The target was the CH-like domain-containing protein from Apatococcus fuscideae.

Target sequence: MVQATESAGDIFGYSPPEVASLPNRDTLKWVQGLDLPVALRNPRRDVSNGLLVAGIFFRYFPEDVILTAFPNGTSAKCKQENWRLLKRISAKREIFFEDEIIKKIMQGEPGAATALLEGLHQQLGSRRQRH

Starting nanobody, numbered sequentially along the chain: QVQLQESGGGLVQPGGSLRLSCAASGTLANLPFLGWYRQAPGKERELVASIIRGGSTDYAESVEGRFTISRDNVKNTLYLQMNSLKPEDTAMYYCRDLFKRSWGQGTQVTVSS

Modelled complex:
Amino acid sequence: MVQATESAGDIFGYSPPEVASLPNRDTLKWVQGLDLPVALRNPRRDVSNGLLVAGIFFRYFPEDVILTAFPNGTSAKCKQENWRLLKRISAKREIFFEDEIIKKIMQGEPGAATALLEGLHQQLGSRRQRH
Amino acid sequence: QVQLQESGGGLVQPGGSLRLSCAASGTLANLPFLGWYRQAPGKERELVASIIRGGSTDYAESVEGRFTISRDNVKNTLYLQMNSLKPEDTAMYYCRDLFKRSWGQGTQVTVSS
Repeated sequence: MVQATESAGDIFGYSPPEVASLPNRDTLKWVQGLDLPVALRNPRRDVSNGLLVAGIFFRYFPEDVILTAFPNGTSAKCKQENWRLLKRISAKREIFFEDEIIKKIMQGEPGAATALLEGLHQQLGSRRQRH
Repeated sequence: QVQLQESGGGLVQPGGSLRLSCAASGTLANLPFLGWYRQAPGKERELVASIIRGGSTDYAESVEGRFTISRDNVKNTLYLQMNSLKPEDTAMYYCRDLFKRSWGQGTQVTVSS
């Protein structure tokens, strides 16, 4: 989603909105190199329901991920269930992220999805892809 | 591997101010999600402030308007500015990379007359 920006300044409530915040260059290259089934065009929208992250986990831990168990829905229930499954996989594979970032991602908070992708890159980037 | 170390705690009177520092051994700007936690005696650790790279910040309700988290990528340091301190702010304070499980030693803040 793209929002128009206004001049930021001292005026309360008129900071430029963050419309999309792509990960840093290295993380973006990493994600693109995984050839995921969901394109990363708008991290806030595309990461929100967890399917993109399930794709990442599938590339590293294919035996733990059944991609059809992650519907590409937009309801809160769909998102919550997808992220619940991802947390179980992350615990098993020693990938750490706090529930606070998941909450922010599901709520669409600017920057949260990008931060998660960078945090996952830091933890997975040196690991061998197995799919 | 960026290590984080807390400092700047101390004894302060109610209504006073204190600034905590979190020094990074590596490049702080590469850490996408940072925060300050506190743990009061007999209580669980709680997240009091967080900052996403790019400047987005979030605060616990109990400290909103009184505490300010910031980062200085030139000095390679994360800060927590604490104003209008109350006795209930007494706790061990920790800075943390929210994508790591590890905890530092913390820095003690005691608010007492």

Every structure and binding effect described here was computed, not measured.

The first variant combined P32→I in the nanobody's CDR1 with F99→W in CDR3, and was predicted to be a far weaker binder than the starting design. P32 had rested against the target's A115 and E118, while F99 had nestled among target residues F97, A115, L116 and G119 and made a backbone hydrogen bond to Q123. The variant could not be placed reliably. Extra bulk may have crowded the target's helix, though neither swap could be blamed alone. The starting sequence remained the working design.

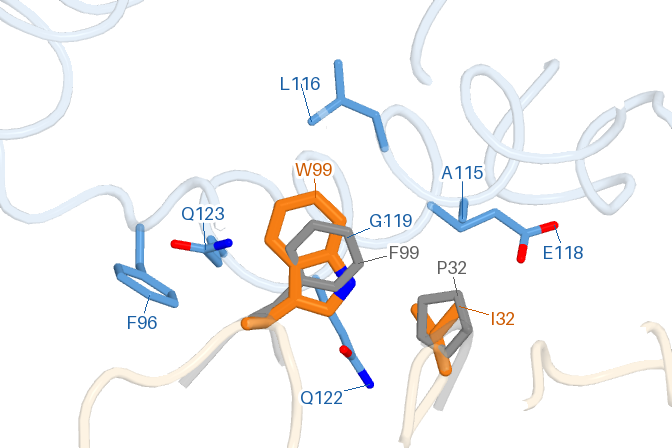
P32→I and F99→W near target residues F96, A115, E118 and Q123, with old side chains in gray, new ones in orange and the target's in blue. Dashes in these pictures mark polar contacts in a single prediction; some don't hold up in repeat predictions, and the text doesn't count them.

With R101→P in CDR3, predicted engagement with the target intensified. Proline lay against the target's F96 just as arginine had, while the binder's R96 lost its own contact with that ring. Proline's rigidity may have steadied the loop beside this aromatic residue. The swap joined the working design.

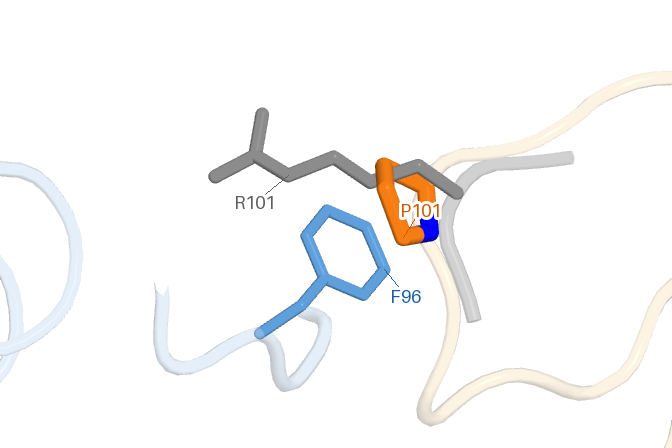
R101→P beside the target's F96.

Pairing F99→R with P101→L made the nanobody a much looser binder than the working design in the predictions. F99 had occupied a largely nonpolar patch including target residues F97, I101 and L116, and P101 had met the target's F96, but the variant found no convincing position. Burying arginine's charge in that patch was a plausible cost, although losing the proline could also have mattered. Both swaps were dropped.

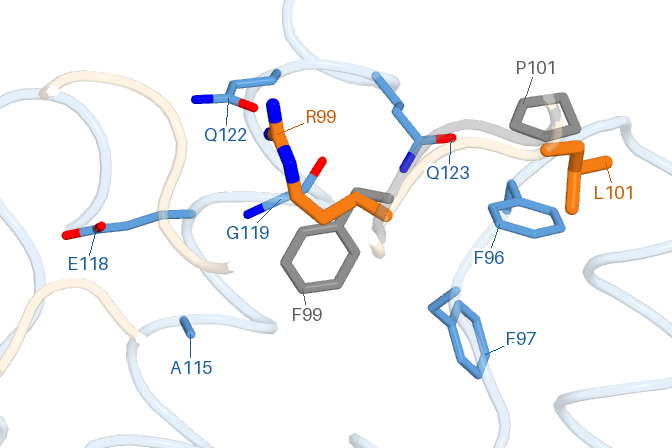
F99→R and P101→L laid onto the earlier design's pose, near target residues F96, F97, A115 and G119.

As a variant of the working design, K100→Y in CDR3 was computed to be a weaker binder. Lysine had only grazed the target's F96, and tyrosine made no lasting contact with the target at all. So small a change in contacts did little to explain the decline, and K100 stayed.

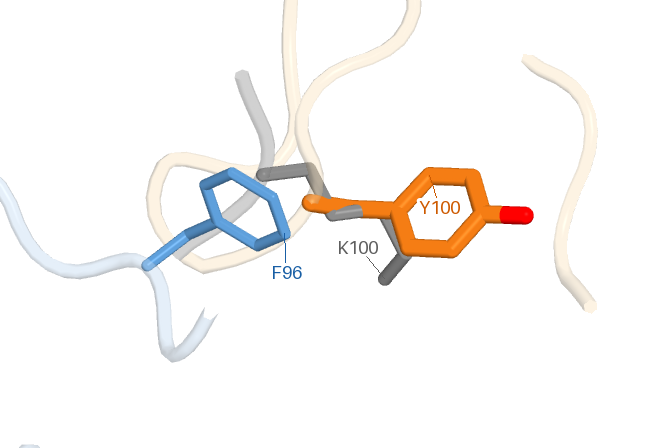
K100→Y shown with the target's F96.

The I52→L variant's modelled hold on the target strengthened. In this CDR2 position, both side chains sat against the target's G111 and A112, so the contacts alone did not explain the gain. Leucine branches farther from the backbone than isoleucine, which perhaps let it fit more comfortably over these small residues. L52 was carried forward alongside P101.

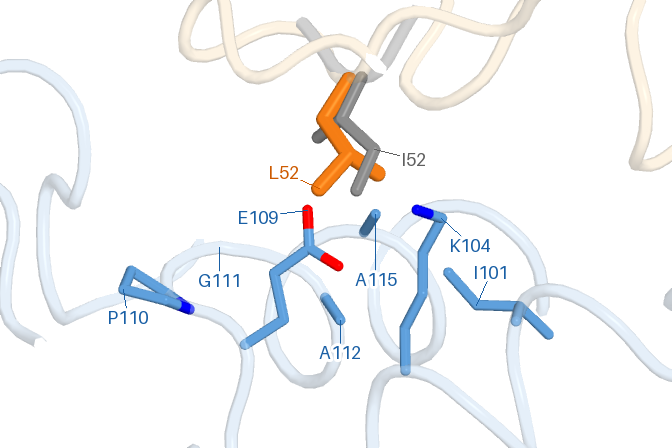
I52→L among target residues including I101, K104, G111 and A112.

S56→N, also in CDR2, left predicted binding neither tighter nor looser. Serine had formed a hydrogen bond to the target's E109, whereas asparagine bonded to the backbone of neighboring P110. One polar link to this target loop apparently stood in for another, and the working design kept its serine.

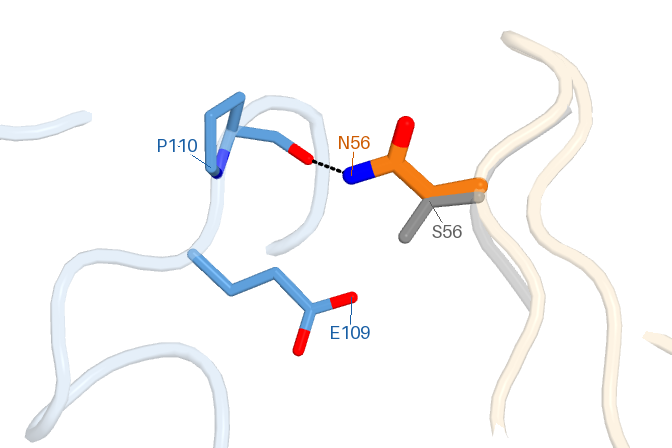
S56→N next to the target's E109 and P110.

A variant carrying S50→G and S56→G in CDR2 was expected to bind far more weakly. S50 had brushed the target's K104 and S56 had bonded to its E109; with both side chains gone, no dependable binding arrangement emerged. Glycine frees the backbone, so the pair may have loosened CDR2 as well as removing contacts. Their separate effects were unknown, and neither was kept.

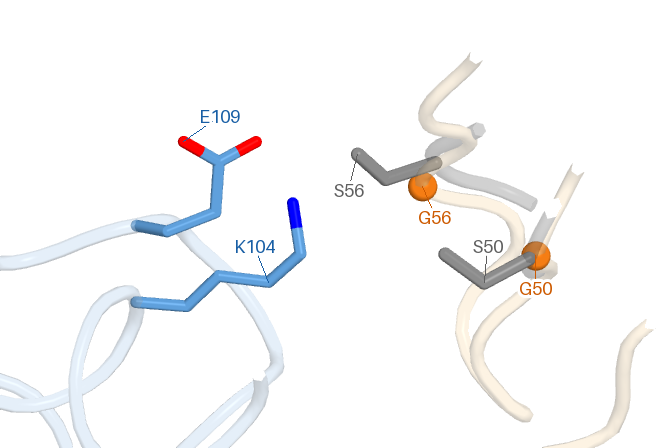
S50→G and S56→G with target residues K104 and E109.

With F99→I alone, computed engagement faded sharply. Phenylalanine had reached target residues F97, A115, L116 and G119, but the isoleucine variant had no trustworthy placement. Since isoleucine is also hydrophobic, greasiness alone seemed insufficient: the site probably suited the reach and flat shape of the phenyl ring. The working design retained F99.

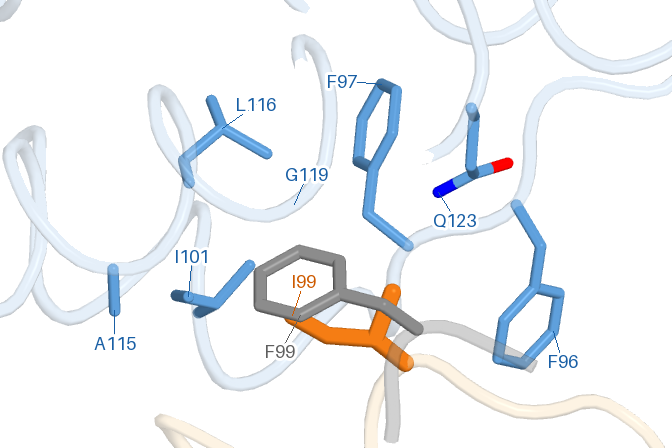
F99→I amid target residues including F97, I101, A115, L116 and G119.

P101→V made for a far looser predicted binder. Valine still leaned on the target's F96 as proline had, but elsewhere the binder's F33 lost contact with the target's E100. Arginine, proline and valine had all reached the same target ring, which suggested that proline's advantage lay in shaping the backbone. P101 stayed.

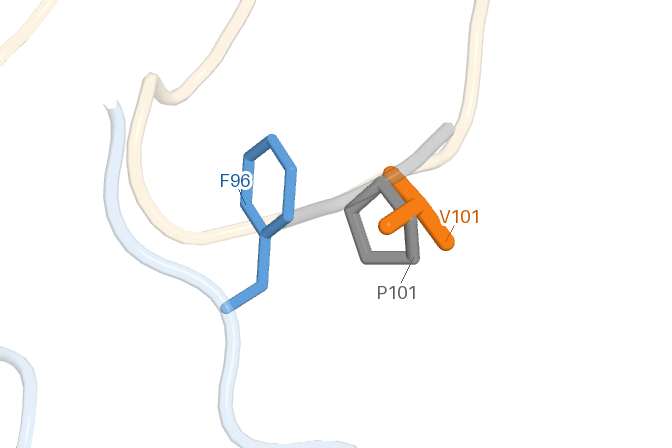
P101→V alongside the target's F96.

The CDR2 swap D58→Y gave a much weaker binder in the modelling. Aspartate had formed a salt bridge with the target's K104, despite sitting near the like-charged E100. Tyrosine gave up that bridge and lay against E100, and the nanobody shifted: its Y37 gained a hydrogen bond to the target's E98, while its F33 came away from the target's E100 and K104. The bridge seemed to help hold the nanobody in register, and D58 was retained.

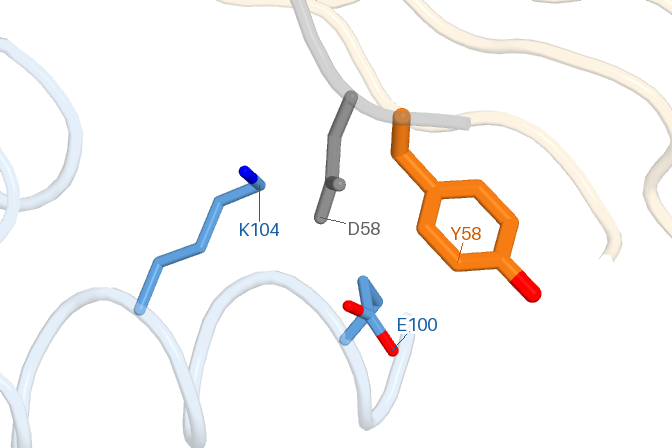
D58→Y near target residues E100 and K104.

For R96→D in CDR3, predicted engagement fell steeply. Arginine had made a salt bridge with the target's E98, and the aspartate variant could not be positioned with any certainty. Reversing the charge probably turned an attraction into a repulsion. The swap was discarded.

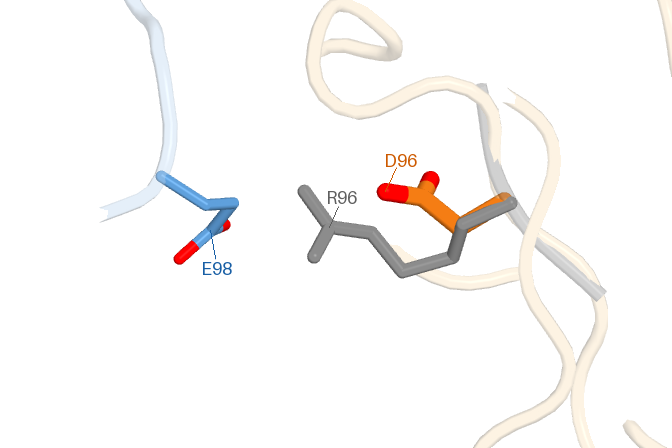
R96→D laid onto the earlier design's pose, with the target's E98.

Together, G54→N in CDR2 and L98→M in CDR3 made the nanobody a tighter binder by computation. Glycine had lacked any consistent contact, whereas asparagine hydrogen-bonded to the backbone of the target's P110. Leucine had pressed against the target's E98, while methionine lightly skimmed its F96, F97, E98 and E100. The binder's R96 also regained contact with the target's F96. The new hydrogen bond, the more flexible methionine or both could have helped, and both swaps entered the working design.

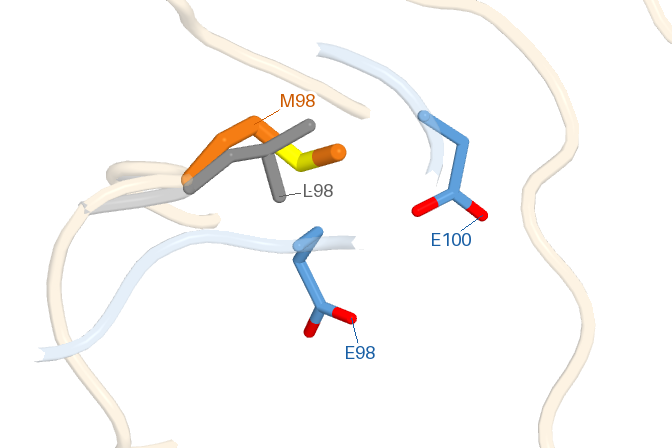
L98→M beside target residues E98 and E100.

The variant combining P32→F and P101→F was predicted to be a far weaker binder. P32 had met the target's A115 and E118, and P101 its F96, but with two phenylalanines no credible complex formed. Added bulk or lost backbone restraint at either site might have been responsible. Both prolines stayed.

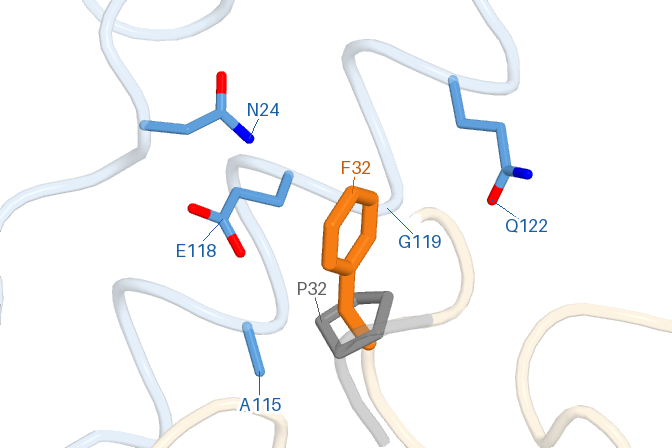
P32→F near target residues N24, A115, E118 and Q122.

The N54→Q variant's expected engagement held about steady. Longer by one methylene group, glutamine lost the hydrogen bond to the target's P110 backbone and made glancing contacts with target residues A20, S21, L22, G111 and T114. The binder's D58 also came close to the like-charged E100 on the target. Either the light contacts compensated or that hydrogen bond mattered little. The working design kept N54.

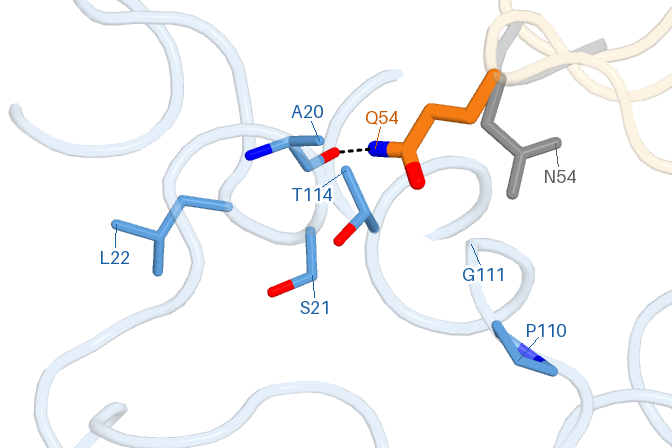
N54→Q with target residues A20, S21, L22, P110, G111 and T114.

R96→Y made the nanobody a looser binder in the predictions. Arginine had both touched the target's F96 and formed a salt bridge with its E98. Tyrosine lay against E98 and hydrogen-bonded to it, but offered no charge and no contact with F96. A neutral partner for the glutamate appeared to be only a partial substitute, so R96 remained.

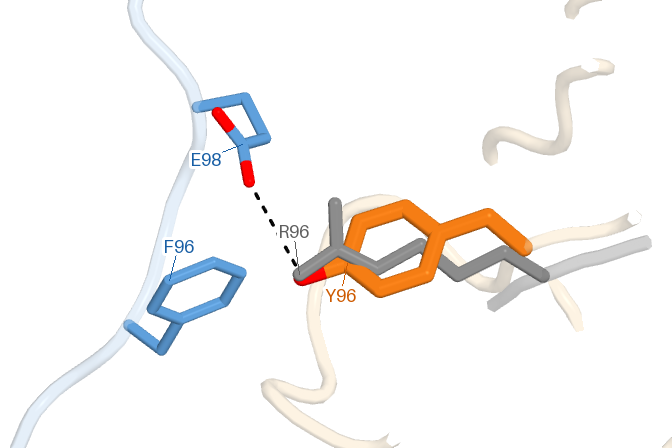
R96→Y beside the target's F96 and E98.

The best design overall carried I52→L, G54→N, L98→M and R101→P. It was predicted to bind far better than the starting nanobody, with a confidently modelled interface.

Final sequence: QVQLQESGGGLVQPGGSLRLSCAASGTLANLPFLGWYRQAPGKERELVASILRNGSTDYAESVEGRFTISRDNVKNTLYLQMNSLKPEDTAMYYCRDMFKPSWGQGTQVTVSS

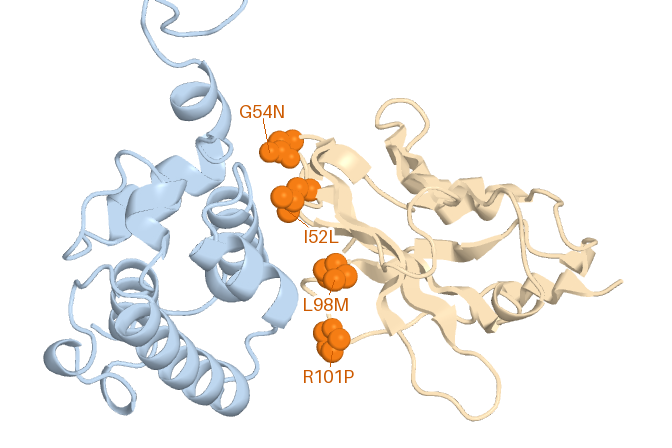
The whole final complex, with the target in pale blue, the binder in pale orange and the side chains changed by I52→L, G54→N, L98→M and R101→P as orange spheres.

Against this target, the predictions favored a CDR3 with phenylalanine at 99, covering the nonpolar patch around target residues F97, I101, A115 and L116, and proline at 101 beside the target's F96. They also favored two complementary charges, with the binder's R96 facing the target's E98 and the binder's D58 facing the target's K104.

In CDR2, leucine was preferred to isoleucine at 52, over the target's A112. Polar side chains suited binder positions 54 and 56 near the target's E109 and P110, with some latitude: asparagine or glutamine served at 54, and serine or asparagine at 56. The benefit of N54 was seen only together with the binder's M98. The binder's N30, P32 and R53 met the target helix spanning A115 to Q122, and its F33 and L47 met the helix around the target's E100, though none of these was tested alone.

The predictions argued against giving up either tested salt bridge, or putting isoleucine at binder position 99, tyrosine at 100 or valine at 101. Paired glycines at 50 and 56 also fared badly, as did larger residues at 32 and tryptophan or arginine at 99, although these appeared only in double swaps. No variant that introduced a new aromatic side chain improved predicted binding, and the gains came from modest changes around an intact hydrophobic center and its flanking charge pairs.